# Designing a nanobody against an archaeal UPF0201 protein

The nanobody covers a patch of strands and neighbouring loops on the archaeal UPF0201 protein GKC02_04435, where hydrophobic side chains mingle with charged ones. All structures and outcomes here are computed predictions, not laboratory measurements.

Target: MPQVTVRVSCFPTEDPEKVKQAILNIFPGSAFEKGETGYFAKTTSLERFKEVLRDLRILDTARTRLLKGREGNRTAFALNKQVAYVGKVSFVEERLALGSIDVVIDDVELGAVIDDIAPKTVDGEIP

Starting nanobody: QVQLVESGGGLVQPGRSLRLSCAASGYISSFYEMAWYRQAPGKQRELVASIFAGIITNYADSVKGRFTISRDNGKNTVYLQMNSLKPEDTAVYYCNVGLGEYWGQGTQVTVSS

This is the structural model for those sequences.
Amino acid sequence: MPQVTVRVSCFPTEDPEKVKQAILNIFPGSAFEKGETGYFAKTTSLERFKEVLRDLRILDTARTRLLKGREGNRTAFALNKQVAYVGKVSFVEERLALGSIDVVIDDVELGAVIDDIAPKTVDGEIP
Amino acid sequence: QVQLVESGGGLVQPGRSLRLSCAASGYISSFYEMAWYRQAPGKQRELVASIFAGIITNYADSVKGRFTISRDNGKNTVYLQMNSLKPEDTAVYYCNVGLGEYWGQGTQVTVSS
């Protein structure tokens, strides 16, 4: 099963419940651990994440980002917190010191996991 | 519970290098963020560098290109390689785990002629 690990900062001006909800919108069922300045979360489910990517029709973007962030059996990427709060996905290129959802997916068969999340498309369609 | 022990600080001349180490007792999974903070006299503690899940790194703008954070896979040790040190880097450097959950006691770095 894939291991999904999430880190998010929660600044004093932010509502902690909204910050946690942003993660739950994309990774429902995540178990949280609180730090002083934010949260860690983990789950083994990618099903909602996959659904959102397909609904937004951003599989090519997602695949590019997952491959770019790959190091061995892990891939890392960052998501926009405010976009996640409304149940959507937007990848961020630079990890902001103050304001992203950082995600790591770890699996011994990561290539197959990436293909399942964001399959290669032909003319904008899955073959 | 986790205990953090920093080492590697000292007095050095500008332009020289130091390598800080932080050894953690107990288990720290790849789930936790490990970080270096610093605090100069009369200033607030600031993030210097962080590493999440062993691969995602962030740096303060003032140290980018000069400092490198790394983590020893298979050991609970995080490092800060500090190159091209400047007097402005003078501070007590603290190891942090878990977004502020655990802190070390700090190690002094002094950069002076």

Residues are numbered sequentially along each chain, without an antibody numbering scheme. Every candidate mutates the current lead, initially the starting nanobody, and is compared with it.

## 1. Ser30Glu and Ile56Asp

The binder's Ser30, in CDR1, grazes target Arg74, while Ile56, in CDR2, rests on target Ala76 and Asp102. Do Ser30Glu and Ile56Asp predict a better, worse or equivalent binder?

A worse one, with no reliable pose. Asp56 may be repelled by target Asp102, though either mutation could contribute.

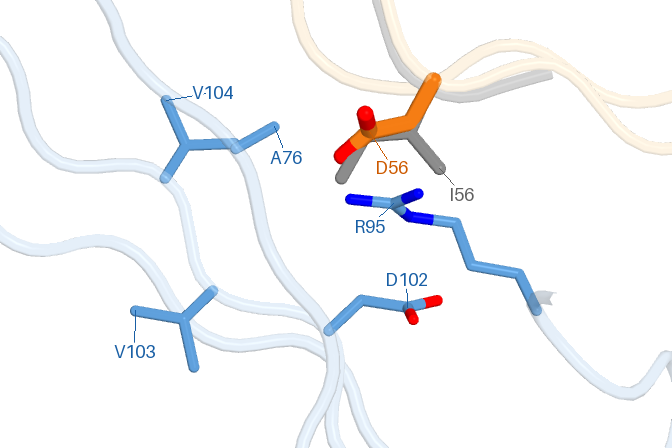
Ile56Asp near target Ala76 and Asp102, with the old side chain gray, the new one orange and target residues blue. These views use one predicted model apiece and draw its polar contacts as dashes; a bond that most other predictions lack is treated as absent in the text.

## 2. Phe52His, Asn58Gln and Leu99Ala

In CDR2, Phe52 lies against target Thr5, Val6, Arg7, Phe40, Asp102 and Val104, and Asn58 skims Arg7. CDR3's Leu99 contacts target Arg7 and the Gly35–Phe40 stretch. Is it true that Phe52His, Asn58Gln and Leu99Ala weaken predicted binding?

True, and the placement becomes uncertain. Two well-packed hydrophobic side chains disappear together, which plausibly explains the loss.

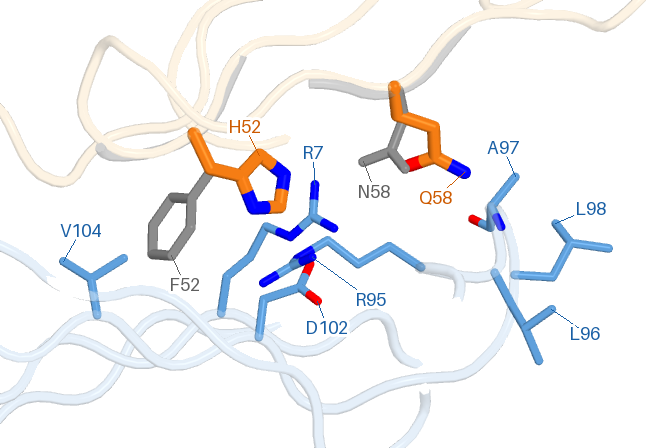
Phe52His and Asn58Gln near target Arg7, Arg95 and Val104.

## 3. Gly100Tyr

CDR3's Gly100 only brushes target Glu36. How does Gly100Tyr affect predicted affinity?

It decreases, and no dependable pose emerges. The loop may need glycine's small size or backbone freedom.

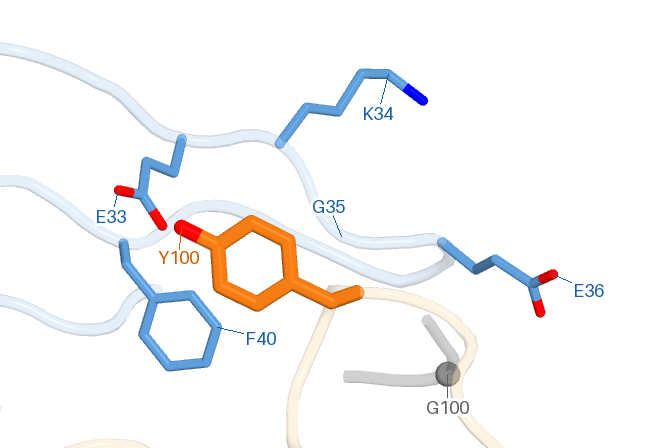
Gly100Tyr beside target Gly35 and Glu36.

## 4. Ile56Leu and Asn58Tyr

Ile56 sits on target Ala76 and Asp102, whereas Asn58 hardly reaches Arg7. Would Ile56Leu and Asn58Tyr compromise the modelled hold?

Unlikely; it is predicted to tighten, and this becomes the current lead. Leu56 adds target Phe77 to its contacts, and Tyr58 settles against Arg95. Aromatic rings pair well with arginine, but the gain could come from either mutation.

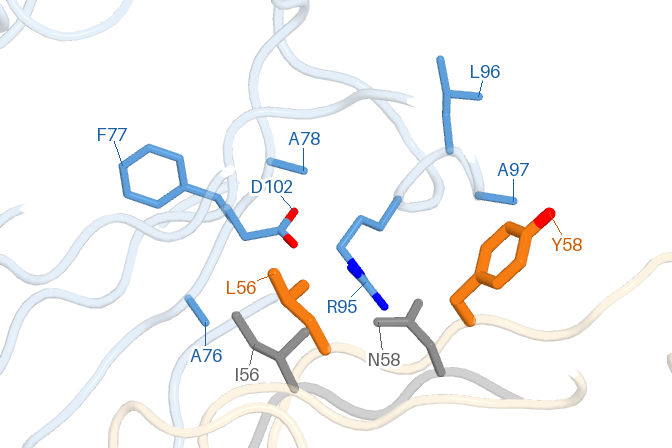
Ile56Leu and Asn58Tyr with target Ala76, Phe77 and Arg95.

## 5. Tyr58Asp

Tyr58 leans on target Arg95. Does Tyr58Asp give a better, worse or equivalent binder in the prediction?

Worse, without a trustworthy pose. An opposite charge apparently cannot replace the ring's reach and broad surface.

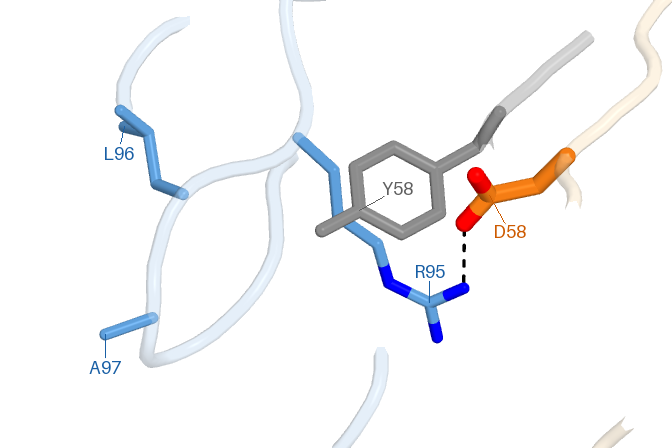
Tyr58Asp near target Arg95.

## 6. Ala53Val, Gly98Asp and Leu99Asp

CDR2's Ala53 touches target Val104 and makes a backbone hydrogen bond to Arg74. In CDR3, Gly98 skims target Gly35 and Phe40, while Leu99 contacts Arg7 and Gly38–Phe40 and bonds through its backbone to Glu36 and Thr37. Is it true that Ala53Val, Gly98Asp and Leu99Asp weaken predicted binding?

False: it strengthens, and all three enter the current lead. The pose shifts, Val53 gains target Thr5, and Asp98 remains peripheral. Asp99 hydrogen-bonds to the target's Glu36–Thr37 backbone and Thr37 side chain. A short carboxylate may suit that loop, although its share of the gain is unknown.

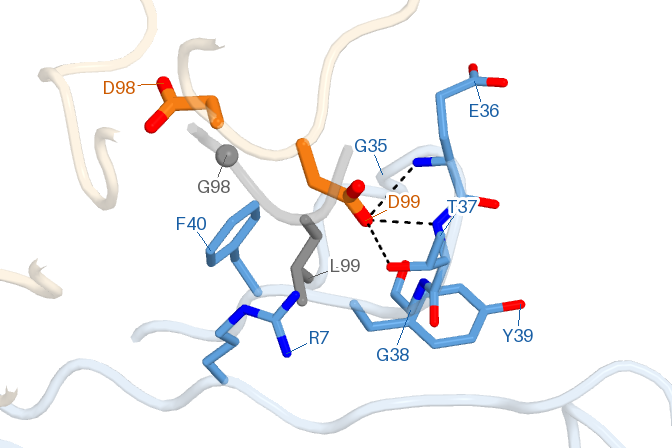
Leu99Asp and Gly98Asp beside target Gly35, Glu36, Thr37 and Phe40.

## 7. Phe52Tyr and Ile55Ser

Phe52 covers the target strands around Arg7 and Val104, and CDR2's Ile55 meets target Glu71, Arg74–Ala76 and Val104. What do Phe52Tyr and Ile55Ser do to predicted affinity?

It falls sharply, leaving the pose unresolved. Tyrosine's hydroxyl may fit poorly, serine may sacrifice packing, or both.

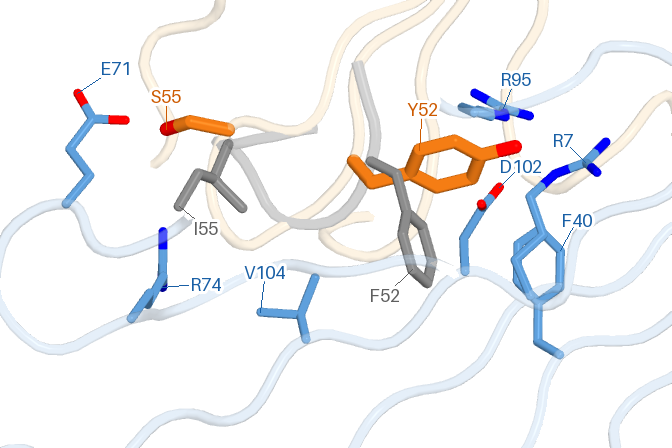
Phe52Tyr and Ile55Ser near target Arg7, Arg74 and Val104.

## 8. Ser30Glu

Ser30 now has no consistent target contact. Would Ser30Glu alone loosen the modelled hold?

Probably not; the predicted hold tightens, making this the current lead. The pose shifts and Glu30 forms a salt bridge with target Arg74, the likely benefit. This casts suspicion on Asp56 in the first candidate, although the surrounding sequence has since changed.

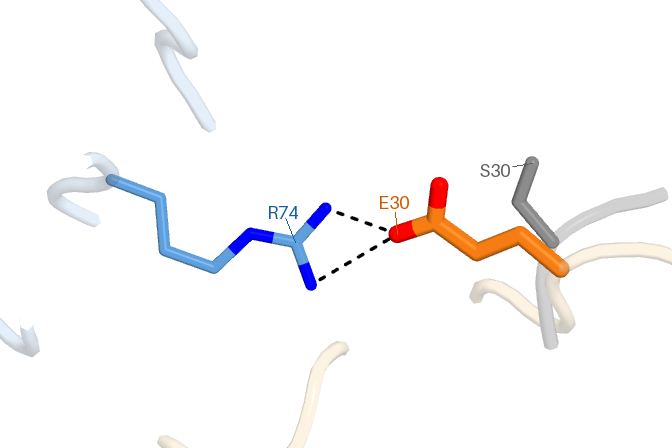
Ser30Glu beside target Arg74.

## 9. Glu101Gly

CDR3's Glu101 makes no lasting contact with the target. Is the Glu101Gly candidate predicted to be better, worse or equivalent?

Better, so the current lead takes Gly101. It merely grazes target Glu36, and some packing on Phe40 and Lys42 is lost, so contacts do not explain the gain. Removing a negative charge near Glu36 may help.

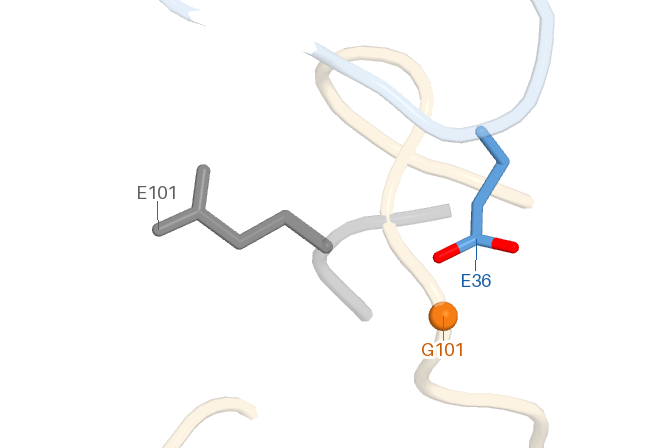
Glu101Gly near target Glu36.

## 10. Tyr32Phe

CDR1's Tyr32 rests against target Thr5 and Val104. Is it true that Tyr32Phe makes a weaker predicted binder?

True, it is expected to bind more weakly. Phe32 keeps both contacts, so the missing hydroxyl seems to matter in a way they do not reveal.

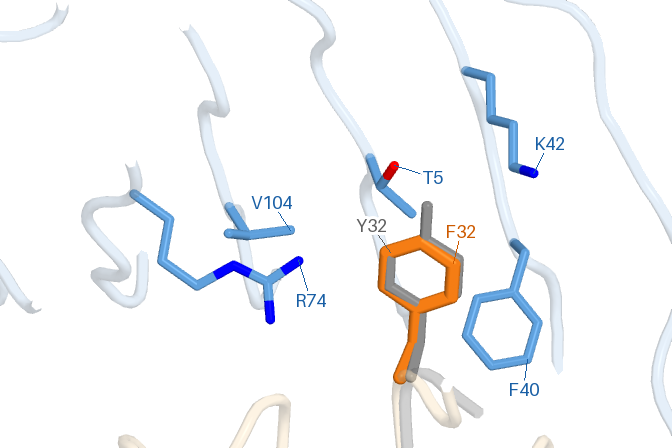
Tyr32Phe with target Thr5 and Val104.

## 11. Leu56Glu and Tyr58Asn

Leu56 contacts target Ala76, Phe77 and Asp102, and Tyr58 contacts Arg95. How does predicted affinity respond to Leu56Glu and Tyr58Asn?

It drops steeply, with no convincing pose. An acid beside target Asp102 and the loss of the ring on Arg95 are both plausible causes.

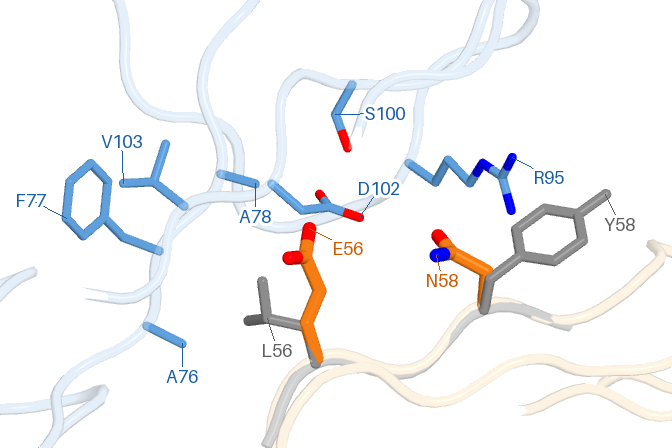
Leu56Glu and Tyr58Asn near target Ala76, Arg95 and Asp102.

## 12. Gly54Glu

CDR2's Gly54 lightly touches target Glu71. Would Gly54Glu compromise the modelled hold?

Yes, the predicted hold is much weaker, even though Glu54 forms a salt bridge with target Arg74. Repulsion from target Glu71, or strain where glycine allowed the loop to turn, may outweigh that bond.

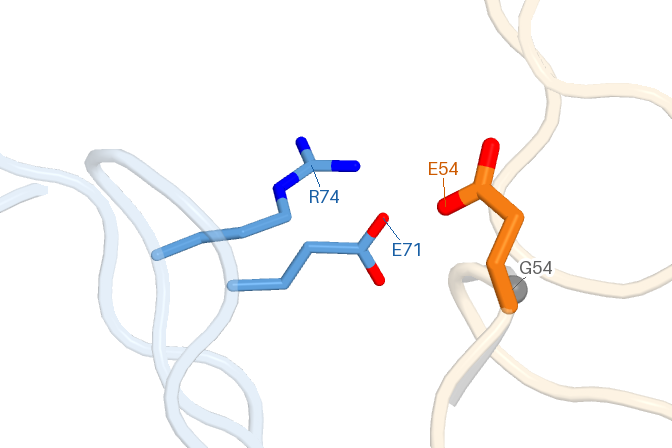
Gly54Glu with target Glu71 and Arg74.

## 13. Phe52Glu and Val53Leu

Phe52 lies on target Arg7 and Asp102–Val104, and Val53 on Arg74 and Val104. Do Phe52Glu and Val53Leu predict a better, worse or equivalent binder?

A far worse one, which cannot be placed with confidence. Glu52 trades a ring for a charge near target Asp102, probably at a cost, and the longer Leu53 may add crowding.

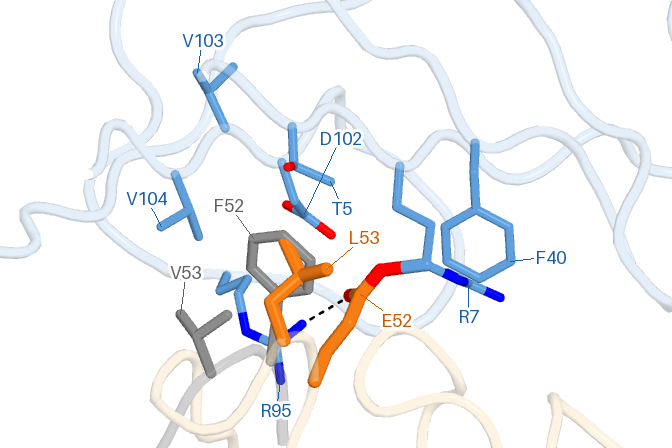
Phe52Glu and Val53Leu near target Arg7, Asp102 and Val104.

## 14. Gly100Arg

Gly100 still just skims target Glu36. Is it true that Gly100Arg weakens predicted binding?

True, and by a wide margin. Arg100 makes only glancing contact with target Glu36 and no salt bridge. As with tyrosine, a bulky replacement may disturb the loop that carries the binder's Asp99.

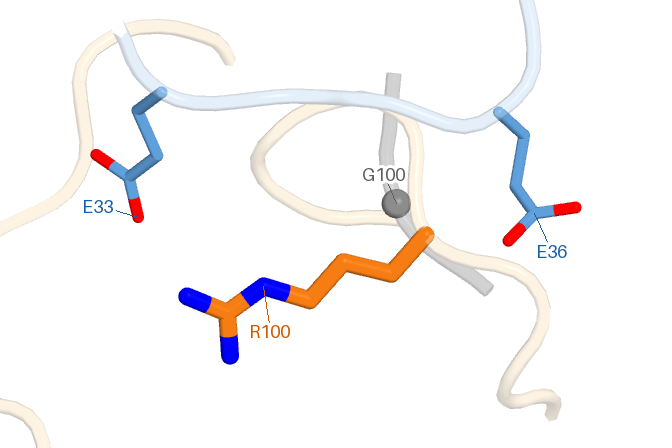
Gly100Arg near target Glu33 and Glu36.

## 15. Phe52Met, Asp98Pro and Asp99Glu

Phe52 covers target Arg7 and Asp102–Val104, and Asp98 touches Phe40. Asp99 hydrogen-bonds to target Glu36–Gly38 and now forms a salt bridge with Arg7. What happens to predicted affinity with Phe52Met, Asp98Pro and Asp99Glu?

It decreases greatly, and no pose is reliable. Methionine lacks the flat ring, proline constrains the backbone, and glutamate may overshoot aspartate's partners; any could be responsible.

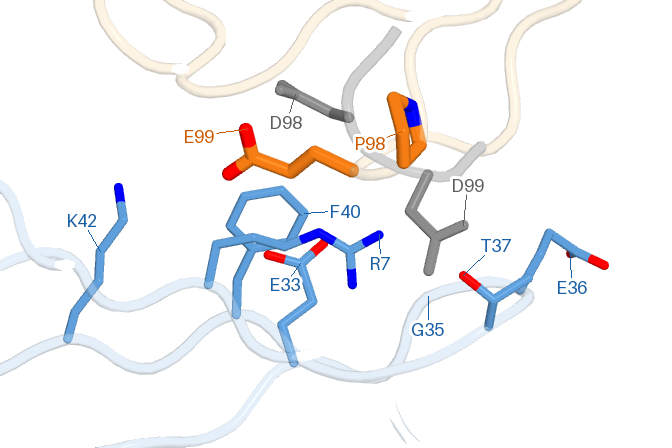
Asp99Glu and Asp98Pro near target Arg7, Thr37 and Phe40.

## 16. Ser50Met and Ile55Val

CDR2's Ser50 brushes target Arg95, while Ile55 spans Gly69, Glu71, Arg74 and Ala76. Would Ser50Met and Ile55Val compromise the modelled hold?

Yes, it is expected to loosen. Met50 adds little contact, and the shorter Val55 loses target Glu71 and Arg74. Reduced packing is a likely cause, though neither mutation is tried alone.

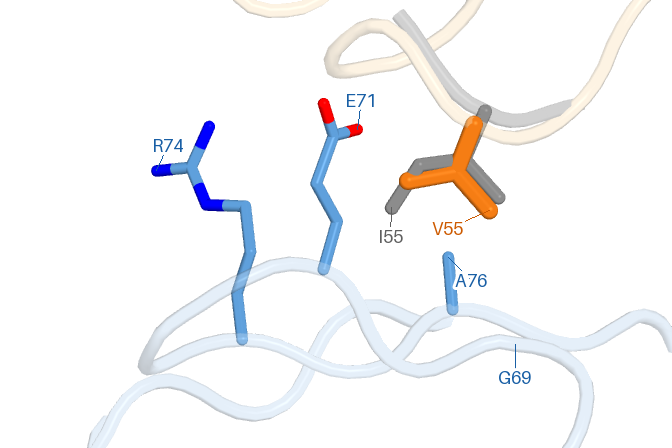
Ile55Val with target Gly69, Glu71, Arg74 and Ala76.

## What the target wants

The best design is candidate 9, predicted to bind far better than the start through a confidently modelled interface. It carries Ser30Glu, Ala53Val, Ile56Leu, Asn58Tyr, Gly98Asp, Leu99Asp and Glu101Gly.

Final nanobody: QVQLVESGGGLVQPGRSLRLSCAASGYISEFYEMAWYRQAPGKQRELVASIFVGILTYYADSVKGRFTISRDNGKNTVYLQMNSLKPEDTAVYYCNVDDGGYWGQGTQVTVSS

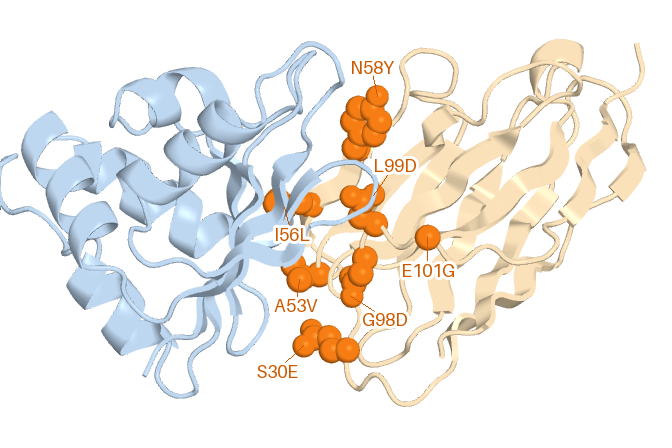
The final complex, with the target pale blue, the binder pale orange and mutated side chains as orange spheres.

The predictions favor a hydrophobic CDR2 over the target's strands: Phe52 and Val53 on Val104, Ile55 and Leu56 around Ala76, and aromatic Tyr58 against Arg95. The binder's Tyr32 adds packing and does better with its hydroxyl. Acids suit particular sites, with the binder's Glu30 facing target Arg74, and its Glu33 and Asp99 facing Arg7. Asp99 also hydrogen-bonds along the target's Glu36–Gly38 stretch.

The predictions favor glycine at binder positions 54, 100 and 101, and argue against acids at 54 and 58. Replacing Phe52, shortening Ile55 and putting an acid at 56 also look unfavorable, though each is seen only alongside other mutations.